Scientist: The target is a C_GCAxxG_C_C family protein from Lentisphaerota, possibly just one domain of it.

Target sequence: MNKAVELFTAVPKMHNCAQAVAAGCGADENLVKELSCCGGGKAPGGRCGALHGALLFVPPEKHEVVIREFVNAAGSESCREIKTGTPPFPCSECVRCAAELVEKYR

Starting nanobody, numbered sequentially along the chain: EVQLVESGGGLVQPGGSLRLSCVGSGRLSSIYSVGWYRQAPGQEPEFLARILPDGSAFYADSVKGRFTISRDLAKSTVYLQMDYLKPEDTAVYYCNALNARTGRTAWGQGTQVTVSS

A model of the two together, with the target as the first chain:
């Protein structure tokens, strides 16, 4: 089980998608708290929170390929576009995809 | 490993502006995001802003629109521009660097900002 997905889907819910990805990648408590403002399309540019969280743990030279692979899976880097796509891509799958990309490229 | 030094704090009147600097040993460059926090006496540290290696930034709601984080990679420096300062902004301000590869963070020693008439 992907740790980020486990954190995102836990009951009761304790983490938004950005927080779940970051915590699953080893972020300390302060960094996880920073990301409370980044769920639900509030990340810079309306970016998917899961992708935003992942980019914190990926070297900058890999950001382009991570974004490209994320878009290939989820359809967009925009939270709103992902949620309104046909078919819509679930937030838990965004979290899984983003966390897997960190493992691949960090 | 990275050592950070904040500067630019001081006494300012309400409504004024300050620009804080966070200078890193070596390169703050491509593997670090840099953030700013503040802590007033008796309170928990409060996150303010973070800038990612690609230059994008995000902010706490409490300072969005008033504070701007930016960087100069050539100087290994990250800035926090603070406008429309209020007495409630009085605190010690710290910068923080995240090493994306290790997940470890480094903190500066802090710079005092006092907003008082």
């Amino acid at each position: 089980m992907n740790k980020a997905v486990e954190l995102f889907t836990a009951v009761p819910k304790m983490h938004n998608c950005a927080q779940a990805v970051a915590a699953g990648c080893g972020a300390d408590e302060n960094l996880v708290k920073e990301l409370s403002c980044c769920g639900g399309g509030k990340a810079p540019g309306g970016r998917c929170g899961a992708l935003h969280g992942a980019l914190l743990f990926v070297p900058p030279e890999k950001h382009e390929v991570v974004i490209r692979e994320f878009v290939n899976a989820a359809g967009s880097e925009s939270c709103r576009e992902i949620k309104t796509g046909t078919p819509p891509f679930p937030c838990s799958e965004c979290v899984r995809c983003a966390a897997e990309l960190v493992e691949k490229y960090r | 490993e990275v050592q950070l030094v904040e500067s630019g704090g001081g006494l300012v009147q309400p409504g004024g502006s300050l620009r804080l600097s966070c200078v890193g040993s070596g390169r703050l460059s491509s593997i670090y995001s840099v953030g700013w926090y503040r802590q007033a006496p008796g309170q928990e540290p409060e996150f303010l802003a973070r800038i990612l290696p690609d230059g994008s930034a995000f902010y706490a709601d409490s300072v969005k629109g008033r504070f701007t984080i930016s960087r100069d990679l050539a100087k290994s420096t990250v800035y926090l521009q603070m406008d429309y300062l209020k007495p409630e902004d009085t605190a010690v301000y710290y910068c923080n660097a995240l090493n994306a590869r290790t997940g470890r963070t480094a903190w500066g020693q802090g710079t005092q900002v006092t907003v008082s008439s």

Colleague: All structures here are computed rather than measured, as is every verdict on whether an edit helps binding.

Scientist: What does A100→V do in the nanobody's CDR3?

Colleague: Predicted affinity is much lower. A100 rests against target F57, and with valine no reliable binding pose emerges. The branched side chain may need more room than there is.

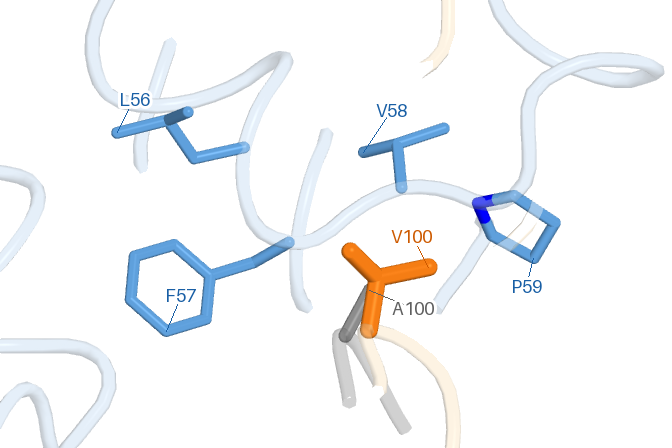
A100→V overlaid on the earlier pose near target L56, F57, V58 and P59, with the old side chain gray, the new one orange and target residues blue. The close-ups each come from a single predicted structure, whose polar contacts are dashed; a bond that most other predictions lack is treated as absent in the text.

Scientist: And A100→L?

Colleague: That also comes out far behind in the prediction, with no dependable pose. Leucine branches farther from the backbone, so size is the likelier problem beside target F57.

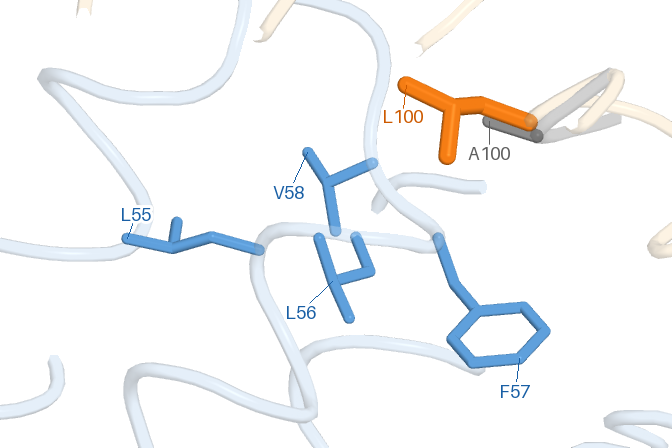
A100→L with target L55, L56, F57 and V58.

Scientist: What about I31→G with S33→A, both in CDR1?

Colleague: The modelled interface improves, making this the running best. Before and after, position 31 only grazes target P60, and position 33 target L56. The gains lie elsewhere: binder S56 now packs against target P44, and binder L98 against target L56. Smaller side chains may let the loops settle differently, though neither edit can be credited alone.

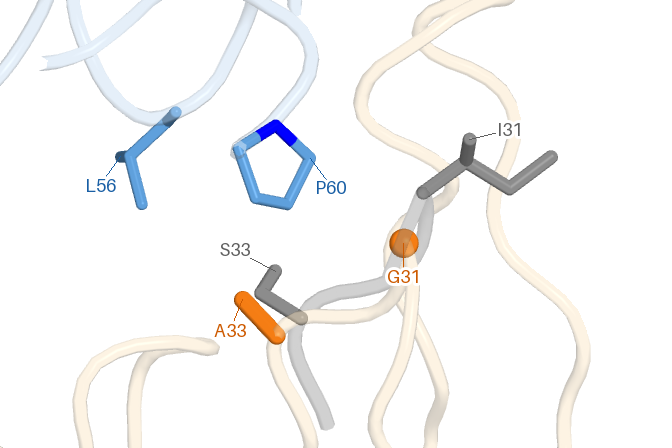
I31→G and S33→A with target L56 and P60.

Scientist: How does A100→V fare on that background?

Colleague: It is predicted to be very damaging. The alanine lightly touches target L56 through P59, while valine yields no credible pose. Trimming CDR1 apparently makes no room here.

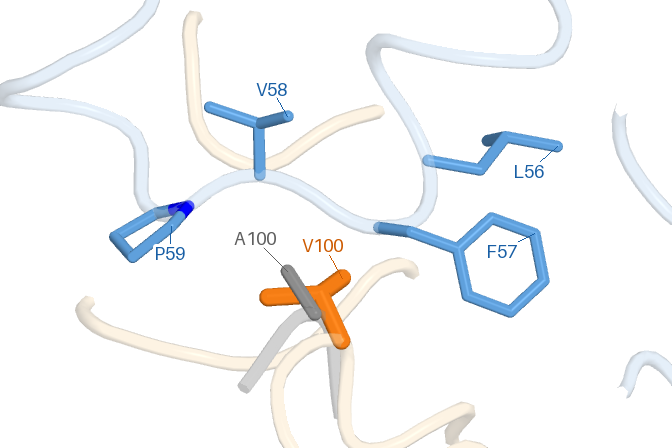
A100→V with target L56, F57, V58 and P59.

Scientist: What happens with F58→A in CDR2?

Colleague: The modelled interface deteriorates sharply. The ring lies against target E34, L35, C37, C38, P44 and H52. A methyl group cannot cover that surface, which probably explains why the pose becomes uncertain.

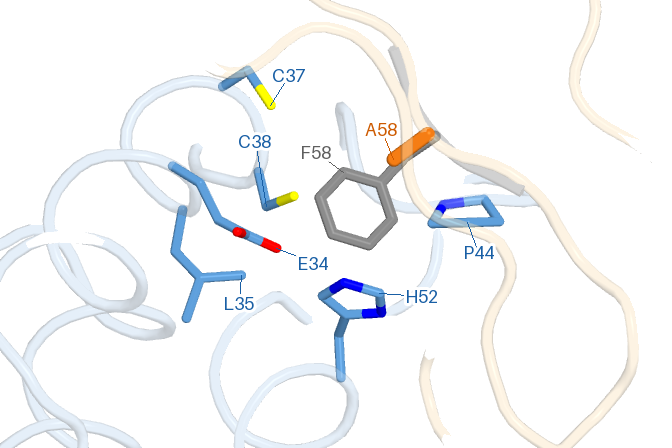
F58→A overlaid on the earlier pose, with target E34, L35, C37, C38, P44 and H52.

Scientist: And D54→Y together with F58→S?

Colleague: Predicted affinity is far lower, with no trustworthy pose. Binder D54 only brushes target R47, whereas serine at 58 gives up the ring's broad packing. The alanine result suggests that loss could suffice, leaving the tyrosine's effect unknown.

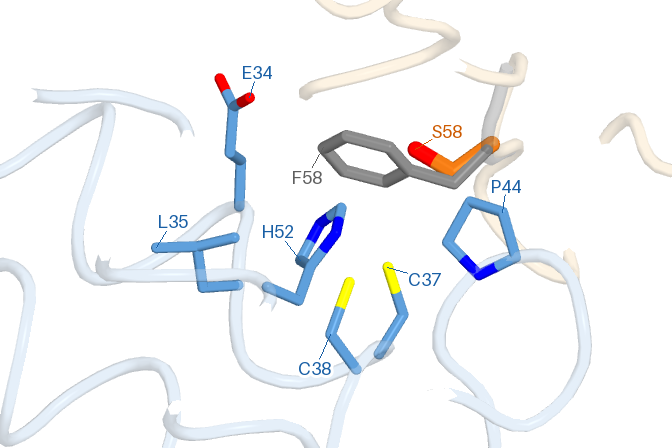
F58→S overlaid on the earlier pose, with target E34, L35, C37, C38, P44 and H52.

Scientist: What does S56→F do in CDR2?

Colleague: It comes out behind in the prediction. Serine sits against target P44, while phenylalanine only skims P44 and R47. A bulky ring seems a poorer fit beside this target loop.

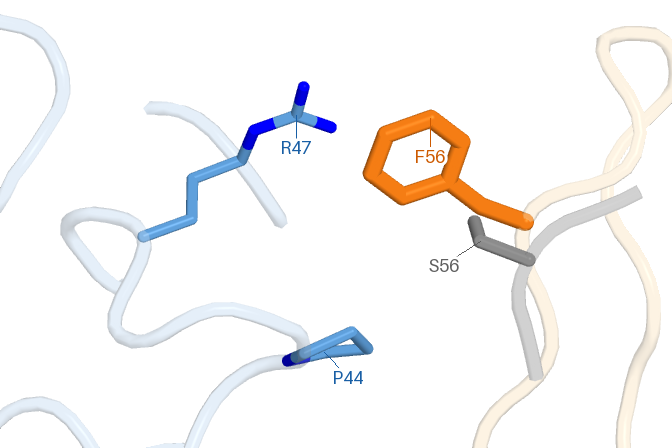
S56→F with target P44 and R47.

Scientist: How about S30→D in CDR1?

Colleague: It is predicted to be advantageous and joins the running best. Serine grazes target P60, aspartate makes no lasting target contact, and binder L52 loses its packing against target L56. These contacts don't explain the gain.

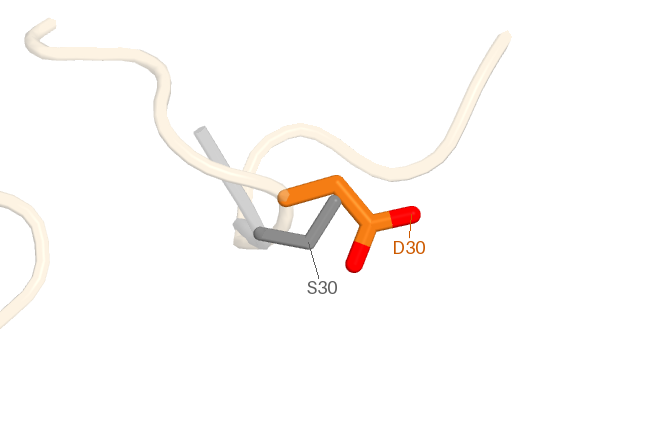
S30→D, with no target residue near enough to draw.

Scientist: What about G31→Y in CDR1 plus R101→W in CDR3?

Colleague: The pair falls far behind in the prediction, and no pose is convincing. G31 scarcely reaches target P60, but R101 packs against target P59 and forms a salt bridge with E61. Tryptophan cannot supply that charge, although the added bulk at 31 could also matter.

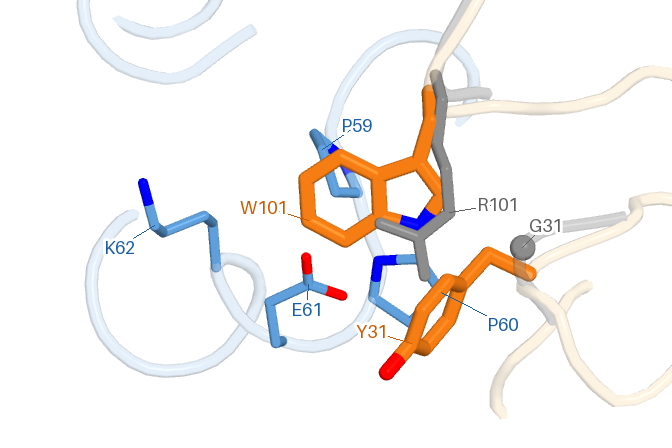
G31→Y and R101→W overlaid on the earlier pose, with target P59, P60, E61 and K62.

Scientist: And R101→V on its own?

Colleague: Predicted affinity is much lower, again without a settled pose. Changing this arginine is enough by itself, presumably because valine lacks both the reach along target P59 and the charge for E61.

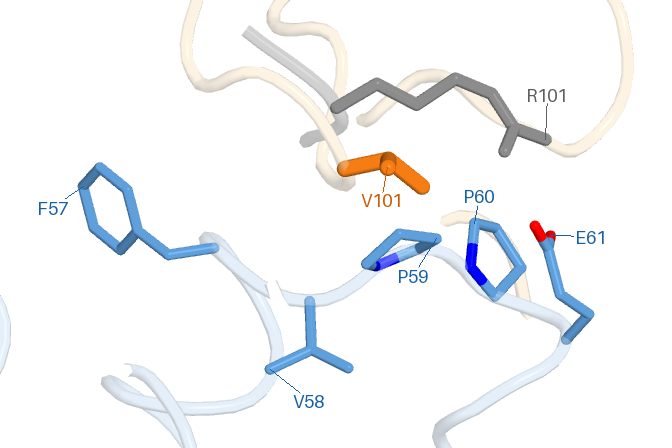
R101→V overlaid on the earlier pose, with target F57 through E61.

Scientist: What does G103→A do in the same loop?

Colleague: It is predicted to be severely damaging. Glycine only just touches target F57, yet alanine leaves the pose unresolved. The loop may need a backbone shape that favors glycine, or lack space for a methyl group.

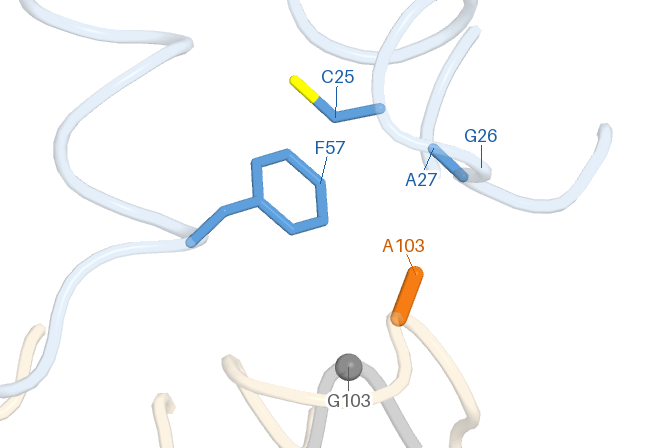
G103→A with target C25, G26, A27 and F57.

Scientist: How does Y59→R in CDR2 fare with T105→R in CDR3?

Colleague: The modelled interface deteriorates. Position 59 grazes target C37 either way. T105 scarcely touches target D28, whereas R105 forms salt bridges with D28 and E34. Binder D54 also pairs with target R47, and binder L52 regains target L56. However, binder Y37 loses its packing and backbone hydrogen bond with target N30, and binder F58 loses target C37. Those losses may outweigh the new charge pairs, though neither edit can be singled out.

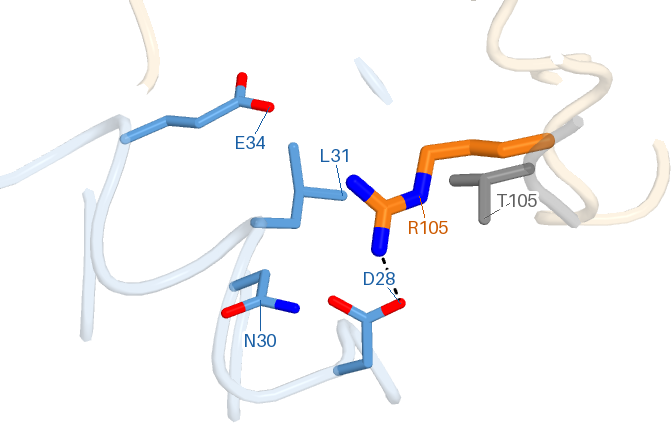
T105→R with target D28, N30, L31 and E34.

Scientist: What about A100→V now that D30 is in place?

Colleague: Predicted affinity is again far lower. Alanine packs against target F57, and valine gives no reliable pose. The same result on different backgrounds suggests a local shortage of space.

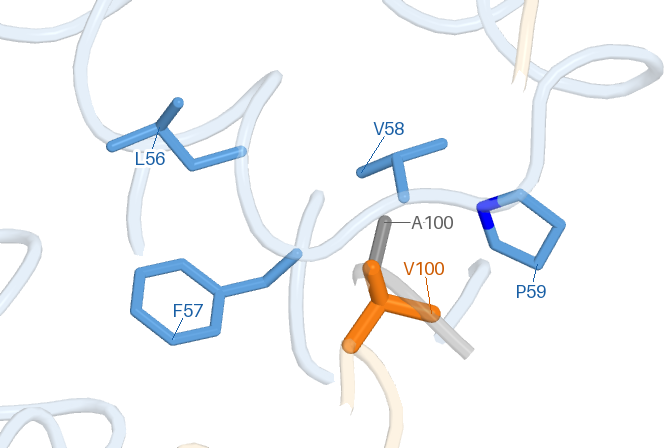
A100→V with target L56, F57, V58 and P59.

Scientist: And S56→Y?

Colleague: It is predicted to be damaging. Serine now only brushes target P44, while tyrosine packs against P44 and R47, and binder L52 regains target L56. The extra contacts don't explain the decline, but both aromatic replacements trail serine.

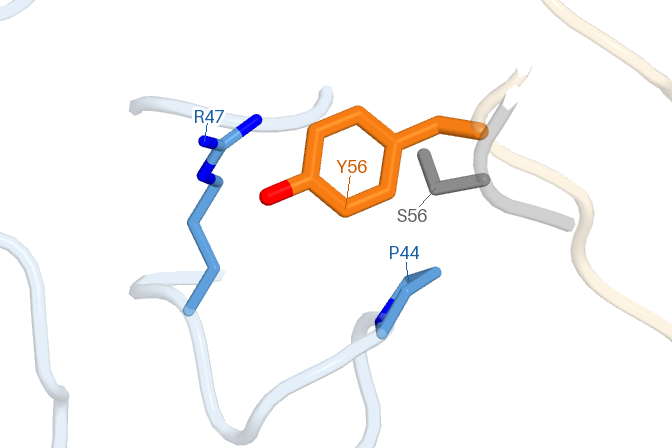
S56→Y with target P44 and R47.

Scientist: What happens with F58→Y?

Colleague: It comes out ahead in the prediction and becomes the running best. Tyrosine keeps the packing against target E34, L35, C37, C38, P44 and H52, and adds a hydrogen bond to E34. Keeping the ring while offering that acidic residue a polar partner is the likely benefit.

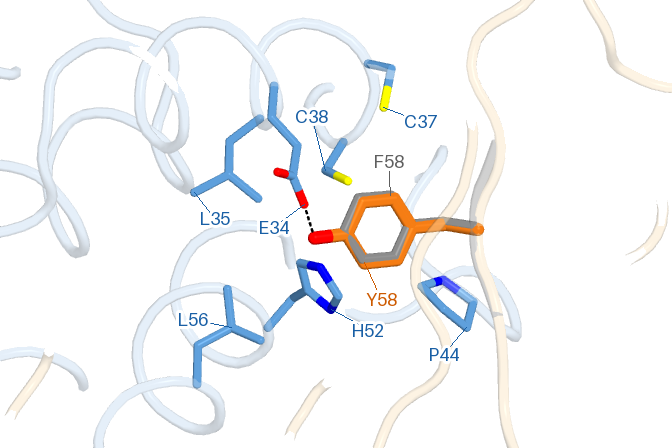
F58→Y with target E34, L35, C37, C38, P44, H52 and L56.

Scientist: How about L52→I in CDR2 with R101→I?

Colleague: The modelled interface deteriorates badly, with no credible pose. Binder L52 only lightly touches target H52 and L56, while R101 holds target P59 and E61. As with valine, losing the arginine could account for this, so the effect of I52 stays unclear.

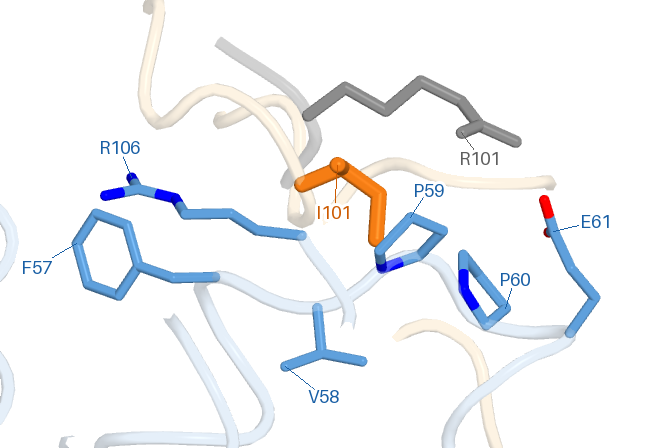
R101→I overlaid on the earlier pose, with target F57 through E61 and R106.

Scientist: And R50→L with L52→F, both in CDR2?

Colleague: Predicted affinity is much lower, and the pose is uncertain. Leucine cannot keep R50's salt bridge with target E34, and phenylalanine adds bulk where L52 skims target H52 and L56. Either could be responsible.

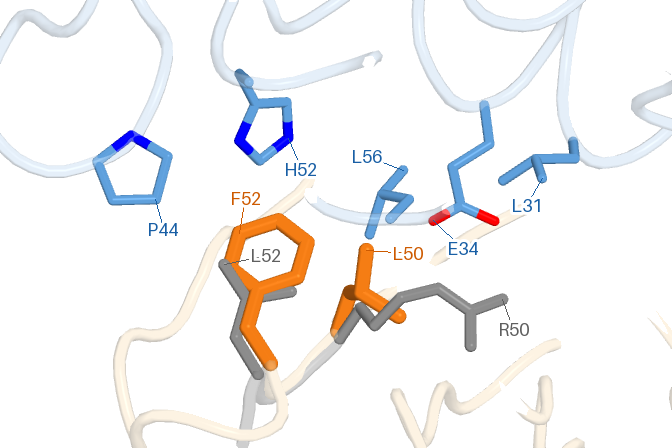
R50→L and L52→F overlaid on the earlier pose, with target L31, E34, P44, H52 and L56.

Scientist: Which design is best overall?

Colleague: The one carrying S30→D, I31→G, S33→A and F58→Y. It comes out far ahead of the start in the prediction, though its modelled interface is only moderately certain.

Final sequence: EVQLVESGGGLVQPGGSLRLSCVGSGRLSDGYAVGWYRQAPGQEPEFLARILPDGSAYYADSVKGRFTISRDLAKSTVYLQMDYLKPEDTAVYYCNALNARTGRTAWGQGTQVTVSS

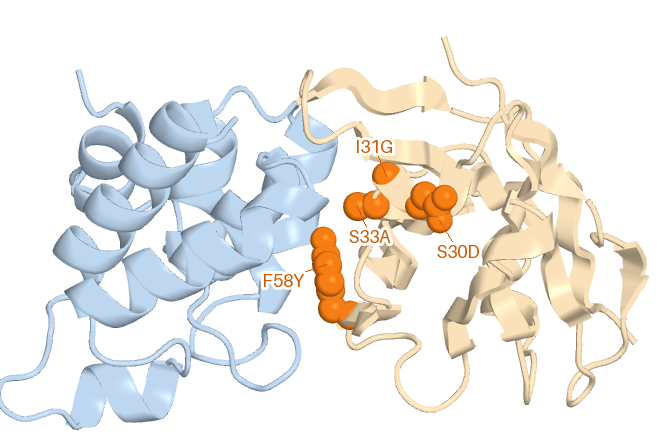
The final complex, with the target pale blue, the binder pale orange and side chains that differ from the start as orange spheres.

Scientist: So what does this target want from a binder?

Colleague: The predictions favor an aromatic ring at binder position 58, preferably tyrosine, covering the patch around target L35, C38 and H52 and hydrogen bonding to E34. That glutamate also meets binder R50, Y37 and F47. Supporting contacts come from binder Y37 with target N30, binder E44 with target K33, and binder P53 with target P60, though these binder residues are never varied.

In CDR3, the predictions favor arginine at 101 for target P59 and E61, alanine at 100 against target F57 and V58, and glycine at 103, while binder L98 provides hydrophobic packing with target L31 and L56. In CDR1 they favor D30 and the small G31 and A33 pair, despite little direct contact.

They argue against enlarging binder positions 100 or 103, placing an aromatic ring at 56, shrinking 58, or replacing R101 with a hydrophobic residue. Extra contacts alone do not guarantee higher predicted affinity.